Q: How does a nanobody hold a site where an acidic side chain lies among greasy helical residues, beside a polar loop? The target is an Asp23/Gls24 family envelope stress response protein from Actinomycetes.

Target: MAEQPGKQQTATPADIVAEAVGSVPGVAGLHSGMFGEVGTYLPGRRVSGVRLSEGVTEVHVTLHFGAPVRQTAAQIRDVVATMVGGRVDVTVEDVVAPGYELDTEGSSRA

Starting nanobody: DVQLQASGGGSVQAGGSLRLSCVASQNIDEFYLMGWYRQVPGSQRERVALILPDITLYAGSVEGRFTISRDNAKNSIYLQMNNLKPEDSAVYYCRAFNDYSYWGQGTQVTVSS

Predicted complex (target, then binder):
């Protein structure tokens, strides 16, 4: 699947926020809420964990175990604030252990 | 439309340095976010470094060794890669975002032990 320079993909504000948040140290990923309710619906797809409303951007994340929760949330807020206007609300929904890809396929007790 | 041209890859020994460049066909002030990604065959592309107007972000595996920067006059971003490790071997891609996301063609980095 090599992407060609002349073939472009739509990128909404939610896509850009999600990309930046995913790159903050300590973030394991965006979290769509307990019932999958947090996200931005787009034609044919959805951006999990980001909800944009007038004056408020909500970001919901899973952090890696051991990440300093307050510091990481503050960094997420600072990063998102450079991209959006208004208030940024960051919710840490879950914390996951350092995972091996084998955790979902079987035992990681090496 | 928008074109991104990545260059500067090559072969180096572990501990060496390389500098990647990505030149855009339009003013990079118009992008909300740019960055470098890398991919080894059979894996998904991973984020390496992102640059926003006032913030840079790095993958944990490269922090302290890689530096992303931008030069608006040359419509370019750069990735200075120091203390390279064999694990850094990959095809490196630049990416830019406005109302669309755009990928450059890759440049190969190979680090020998």
């Amino acid at each position: 699947m090599a992407e060609q320079p002349g073939k472009q993909q739509t990128a909404t504000p939610a896509d850009i926020v999600a990309e930046a948040v995913g790159s903050v140290p300590g973030v394991a990923g965006l979290h769509s809420g307990m019932f999958g309710e947090v996200g931005t619906y787009l034609p044919g797809r959805r951006v999990s964990g980001v909800r944009l409303s007038e004056g408020v951007t909500e970001v919901h994340v899973t952090l890696h175990f051991g990440a300093p929760v307050r510091q990481t949330a503050a960094q997420i807020r600072d990063v998102v604030a450079t991209m959006v206007g208004g208030r940024v609300d960051v919710t840490v929904e879950d914390v996951v252990a350092p995972g091996y890809e084998l955790d979902t396929e079987g035992s990681s007790r090496a | 439309d928008v074109q991104l041209q990545a260059s500067g890859g090559g072969s180096v020994q572990a501990g060496g340095s390389l500098r990647l460049s990505c030149v855009a066909s339009q003013n990079i002030d118009e992008f909300y976010l740019m960055g470098w990604y890398r991919q080894v065959p059979g894996s998904q592309r991973e984020r390496v470094a992102l640059i926003l107007p006032d913030i840079t972000l790095y993958a944990g595996s490269v922090e302290g060794r890689f530096t992303i920067s931008r030069d608006n006059a040359k419509n370019s971003i750069y990735l200075q890669m120091n203390n390279l490790k064999p694990e850094d071997s990959a095809v490196y891609y630049c990416r830019a975002f406005n109302d669309y996301s755009y990928w450059g063609q890759g440049t190969q980095v190979t680090v020998s032990s």

A: It must cover nonpolar surface while giving buried polar groups partners. At the start, binder Tyr37, Arg47 and Arg95 engage target Glu19, CDR1 and CDR2 cover the helices, and CDR3 follows the loop. All structures and binding outcomes here are predictions from modeled complexes, not measurements. Numbering is sequential along each chain, not by an antibody scheme, and each mutant is compared with the parent, the best design so far.

Q: What does Leu50→Lys + Tyr58→Lys do in CDR2?

A: It is computed to be strongly unfavorable. Binder Leu50 rests against target Glu19 and Ser23, while binder Tyr58 grazes target Ser23 and Pro25. The mutant cannot be placed reliably. Burying new charge may be costly, but neither swap can be blamed alone.

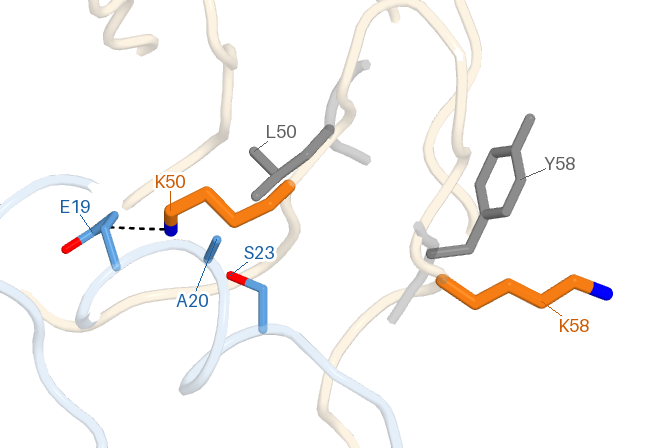
Leu50→Lys + Tyr58→Lys, with old side chains gray, new ones orange, and target Glu19, Ala20 and Ser23 blue. Each close-up shows one of several predicted models, with close polar atoms joined by dashes; a bond that most other predictions lack is treated as absent in the text.

Q: And Phe97→Tyr in CDR3?

A: The prediction is neutral, so the parent stays. Both rings cover target Ala11, Ile16 and Glu19. The added hydroxyl hydrogen-bonds to Glu19, perhaps gaining little because that carboxylate already has partners.

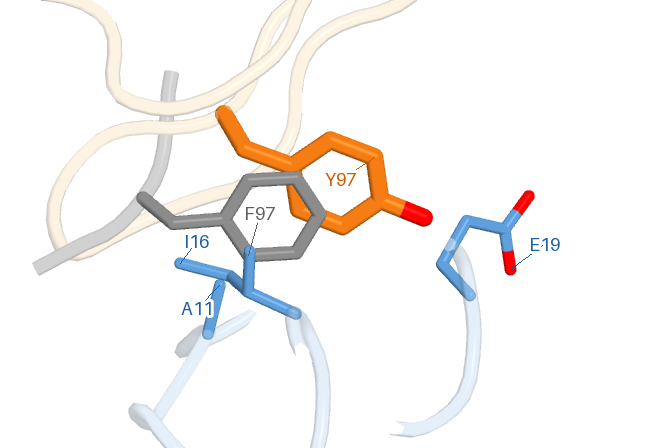
Phe97→Tyr with target Ala11, Ile16 and Glu19.

Q: What about Glu30→Ser in CDR1?

A: This is computed to be neutral and is not kept. Neither side chain makes lasting contact with the target.

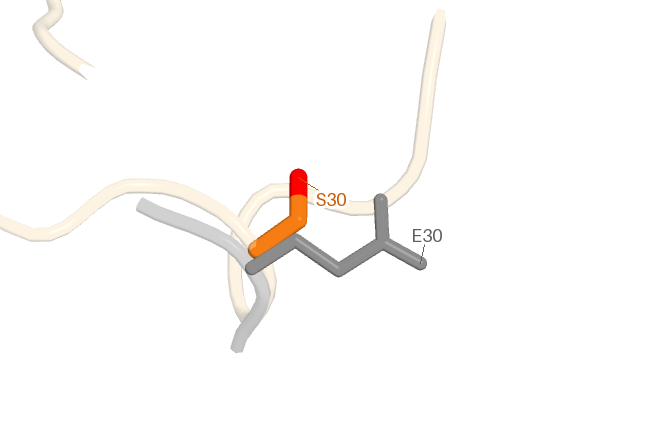
Glu30→Ser, with no target residue close enough to show.

Q: How does Asp99→Ile in CDR3 fare?

A: It is computed to be highly unfavorable. The backbone hydrogen bond to target Ala11 survives, while binder Ile55 loses target Thr82. These contacts hardly explain so large a penalty.

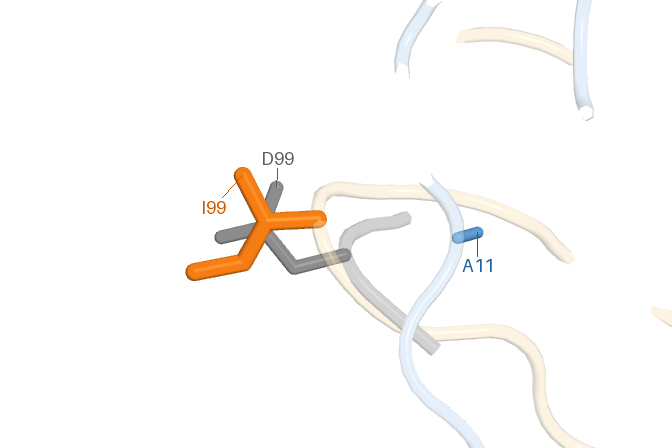
Asp99→Ile beside target Ala11.

Q: And Ile55→Leu + Ser101→Glu, spanning CDR2 and CDR3?

A: The pair is computed to be unfavorable. Leucine keeps target Val79 but loses Thr82, and glutamate preserves serine's backbone bond to target Gln9. Either swap could be responsible.

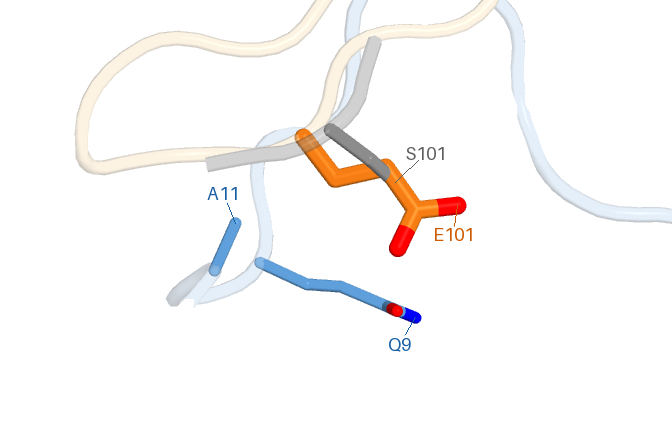
Ser101→Glu with target Gln9 and Ala11.

Q: What happens with Leu52→Ile in CDR2?

A: The computed outcome is essentially unchanged, and leucine stays. Contact with target Met83 gives way to glancing contact with Val79 and Thr82, suggesting some tolerance for a similarly sized aliphatic group.

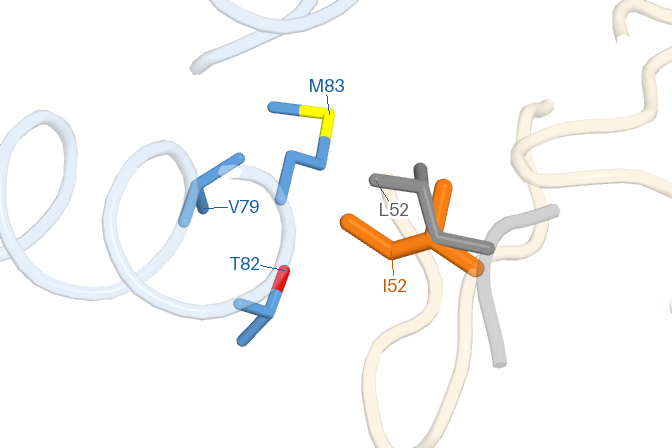
Leu52→Ile with target Val79, Thr82 and Met83.

Q: What of Leu33→Phe in CDR1?

A: That swap is computed to be strongly unfavorable. Leucine sits on target Ile16 and Ala20, whereas the ring meets Ile16, Glu19 and Met83. Binder Leu50 loses target Glu19, and binder Phe97 loses target Ile16, so the extra bulk probably displaces its neighbors.

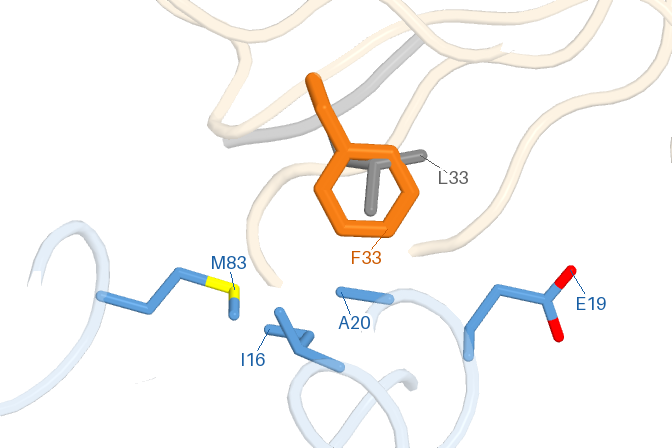
Leu33→Phe with target Ile16, Glu19, Ala20 and Met83.

Q: And Asp99→His in CDR3?

A: It comes out neutral in the prediction and is not adopted. The backbone bond to target Ala11 persists. Since histidine is tolerated and isoleucine is not, this position may need polarity or no beta branching, rather than negative charge.

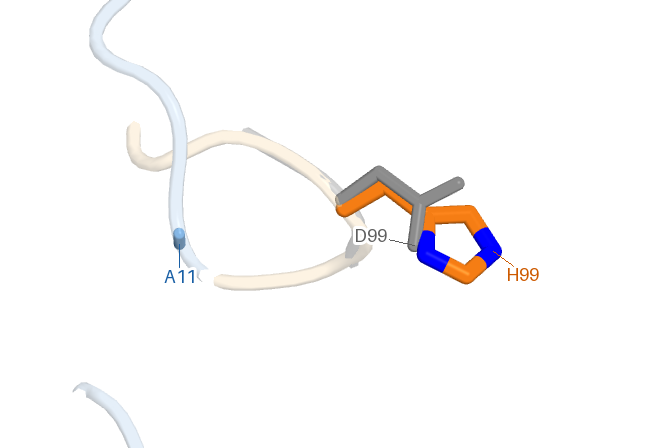
Asp99→His beside target Ala11.

Q: What about Leu33→Trp + Leu57→Tyr, in CDR1 and CDR2?

A: Together they are computed to be very unfavorable. The parent's leucines cover target Ile16, Ala20, Ser23 and Val79 between them, but the mutant has no trustworthy bound arrangement. Crowding is plausible, though the swaps cannot be separated.

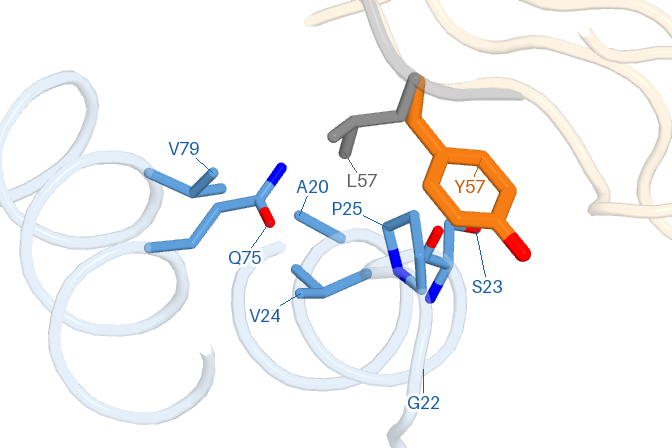
Leu57→Tyr overlaid on the parent's pose, near target Ala20, Ser23, Gln75 and Val79.

Q: How about Tyr102→Glu in CDR3?

A: The computed effect is sharply unfavorable. Tyrosine lies against target Gln8, whereas glutamate only skims Gly6, Lys7 and Gln8. Binder Tyr100 also loses target Gln9 and Thr10, suggesting that the removed ring helps seat CDR3 along the loop.

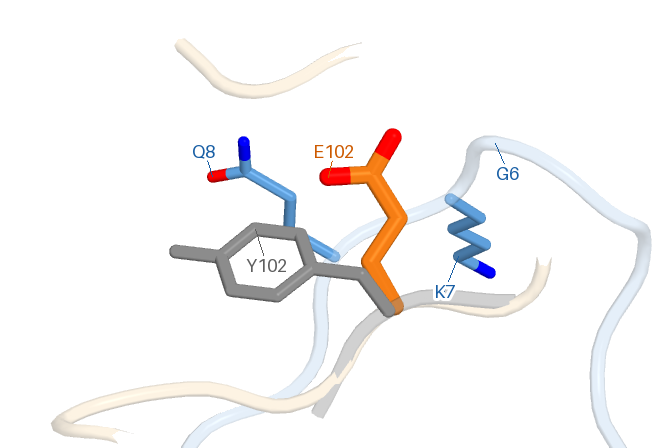
Tyr102→Glu with target Gly6, Lys7 and Gln8.

Q: And Asn98→Tyr, also in CDR3?

A: This is computed to be favorable and becomes the parent. Asparagine brushes target Ala11 and Ile16, and tyrosine only Ala11, so the benefit looks indirect. Binder Asp1 gains a salt bridge to target Lys7, binder Arg45 bonds to the backbone of target Glu3, and binder Leu33 reaches target Glu19. Meanwhile, binder Tyr100 and Tyr102 leave target Gln8.

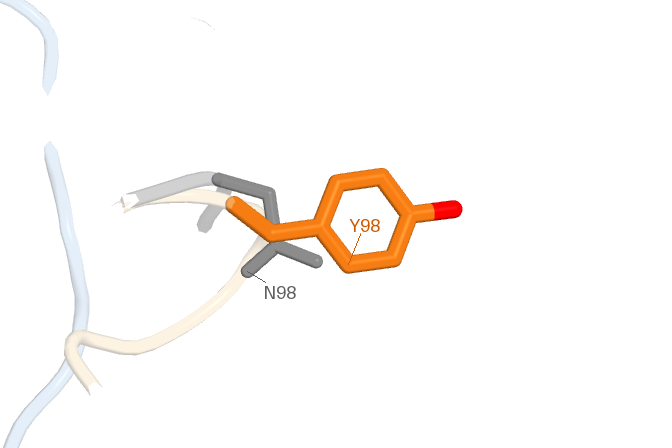
Asn98→Tyr, with no target residue near enough to draw.

Q: What does Tyr102→Phe do?

A: It is computed to be unfavorable. The ring, now on target Lys7, adds contact with Gly6. However, binder Arg45 loses its bond to target Glu3, and binder Phe97 loses target Ala11. The hydroxyl may help position this region, so a ring alone seems insufficient.

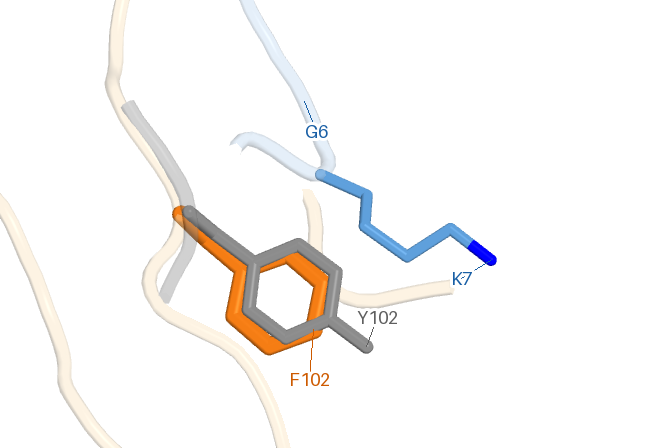
Tyr102→Phe with target Gly6 and Lys7.

Q: What about Leu50→Thr in CDR2?

A: The swap is computed to be favorable and is carried forward. Leucine leans on target Glu19 and Ser23, while threonine gives up Glu19 and hydrogen-bonds to Ser23, still touching it. A short, uncharged polar group probably suits that serine's hydroxyl better.

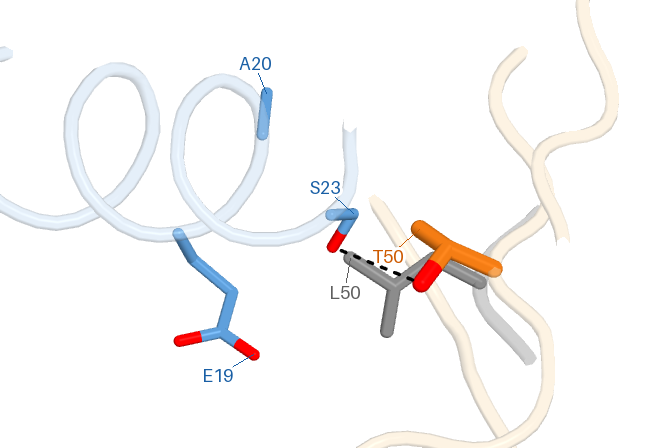
Leu50→Thr with target Glu19, Ala20 and Ser23.

Q: And Ser101→Asn in CDR3?

A: The computed result is strongly unfavorable. The backbone bond to target Gln9 disappears and the nanobody shifts, leaving asparagine just within reach of target Glu19. Binder Tyr37 loses that glutamate, and binder Leu33 loses target Ala20. A larger side chain may disturb the close backbone pairing.

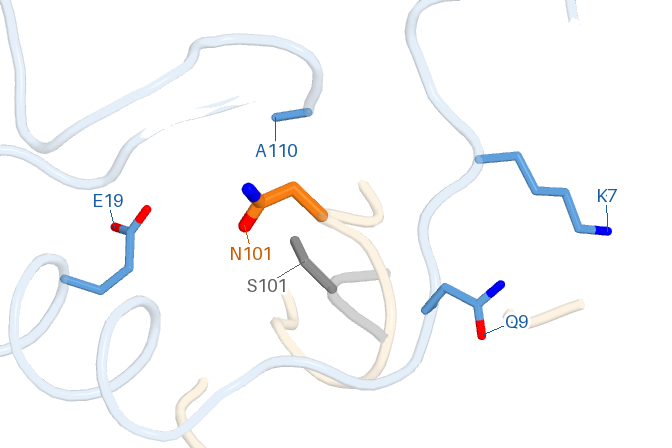
Ser101→Asn with target Lys7, Gln9, Glu19 and Ala110.

Q: How does Glu30→Ser + Tyr32→Ser in CDR1 fare?

A: It is computed to be favorable, and both swaps join the parent. Binder position 30 still has no stable contact, binder Ser32 touches target Ile16 as tyrosine did, and binder Tyr102 gains target Gly6. Glu30→Ser alone is neutral in an earlier parent, which hints that trimming the ring matters, but Tyr32→Ser is not isolated.

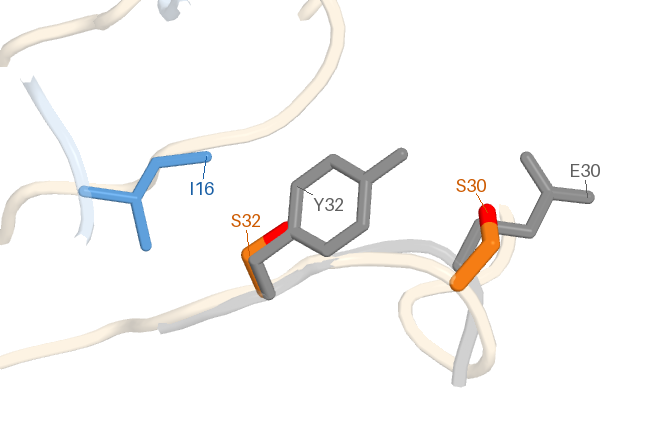
Glu30→Ser + Tyr32→Ser with target Ile16.

Q: What happens with Ser101→Asp?

A: This mutant is computed to be unfavorable. Serine now pairs with the backbone of target Gln8 and Gln9, and aspartate keeps only Gln9. Binder Asp1 loses target Lys7, and binder Arg45 stops resting on target Glu3, although binder Phe97 and Tyr100 gain target Asp15 and Gln8, respectively. Again, serine's small size may matter.

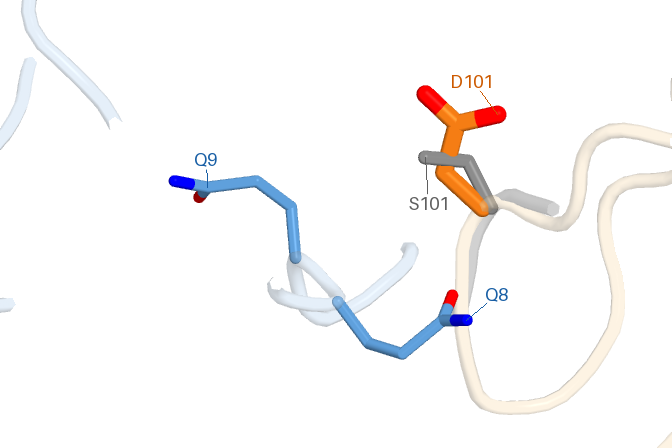
Ser101→Asp with target Gln8 and Gln9.

Q: And Leu52→Phe in CDR2?

A: It is computed to be unfavorable. The ring keeps target Met83 and reaches Ala20, which binder Leu33 then loses. Unlike isoleucine, it may be large enough to intrude on its neighbor.

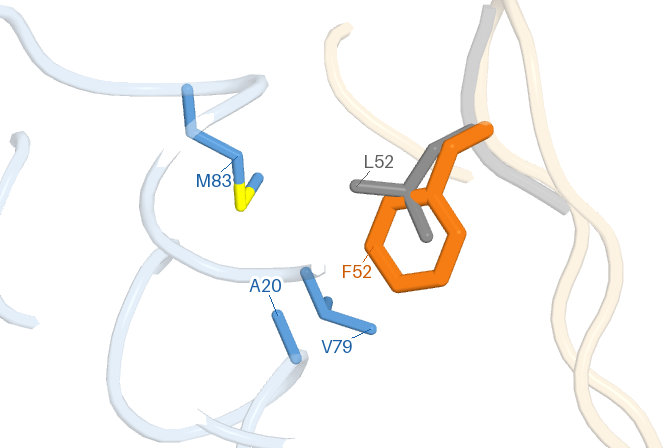
Leu52→Phe with target Ala20, Val79 and Met83.

Q: Which design is best overall?

A: The one carrying Glu30→Ser + Tyr32→Ser + Leu50→Thr + Asn98→Tyr. It is computed to be far more favorable than the start, with a confidently modeled interface.

Its sequence: DVQLQASGGGSVQAGGSLRLSCVASQNIDSFSLMGWYRQVPGSQRERVATILPDITLYAGSVEGRFTISRDNAKNSIYLQMNNLKPEDSAVYYCRAFYDYSYWGQGTQVTVSS

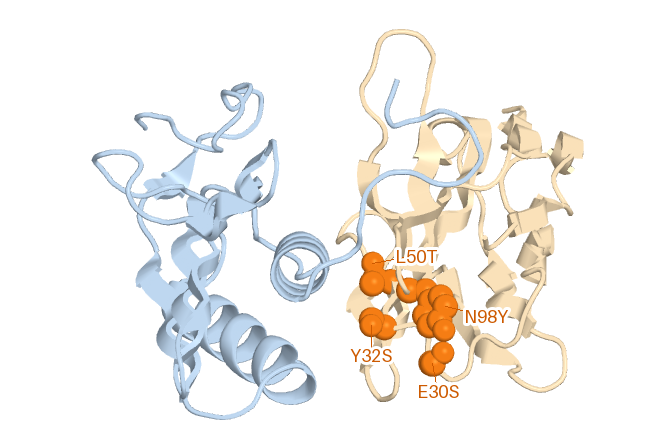
The whole complex, with the target pale blue, the binder pale orange and the changed side chains as orange spheres.

Q: So what does this target want from a binder?

A: The predictions favor surrounding target Glu19 with positive charge and a hydroxyl, from binder Arg47, Arg95 and Tyr37, with an aromatic ring at binder position 97 covering target Ala11 and Ile16. Against the helices, they favor moderate aliphatic side chains at binder positions 33, 52, 55 and 57, threonine at 50 to bond with target Ser23, and the serine pair at binder positions 30 and 32.

Along the target's loop, they favor backbone pairing through binder positions 99, 101 and 103, with aspartate or histidine at 99, serine at 101 and tyrosine at 98 and 102. Binder Asp1 and Arg45 add opposite charges for target Lys7 and Glu3.

In the binder, they disfavor aromatic bulk at 33 or 52, isoleucine at 99, larger residues at 101, glutamate or phenylalanine at 102, and paired lysines at 50 and 58.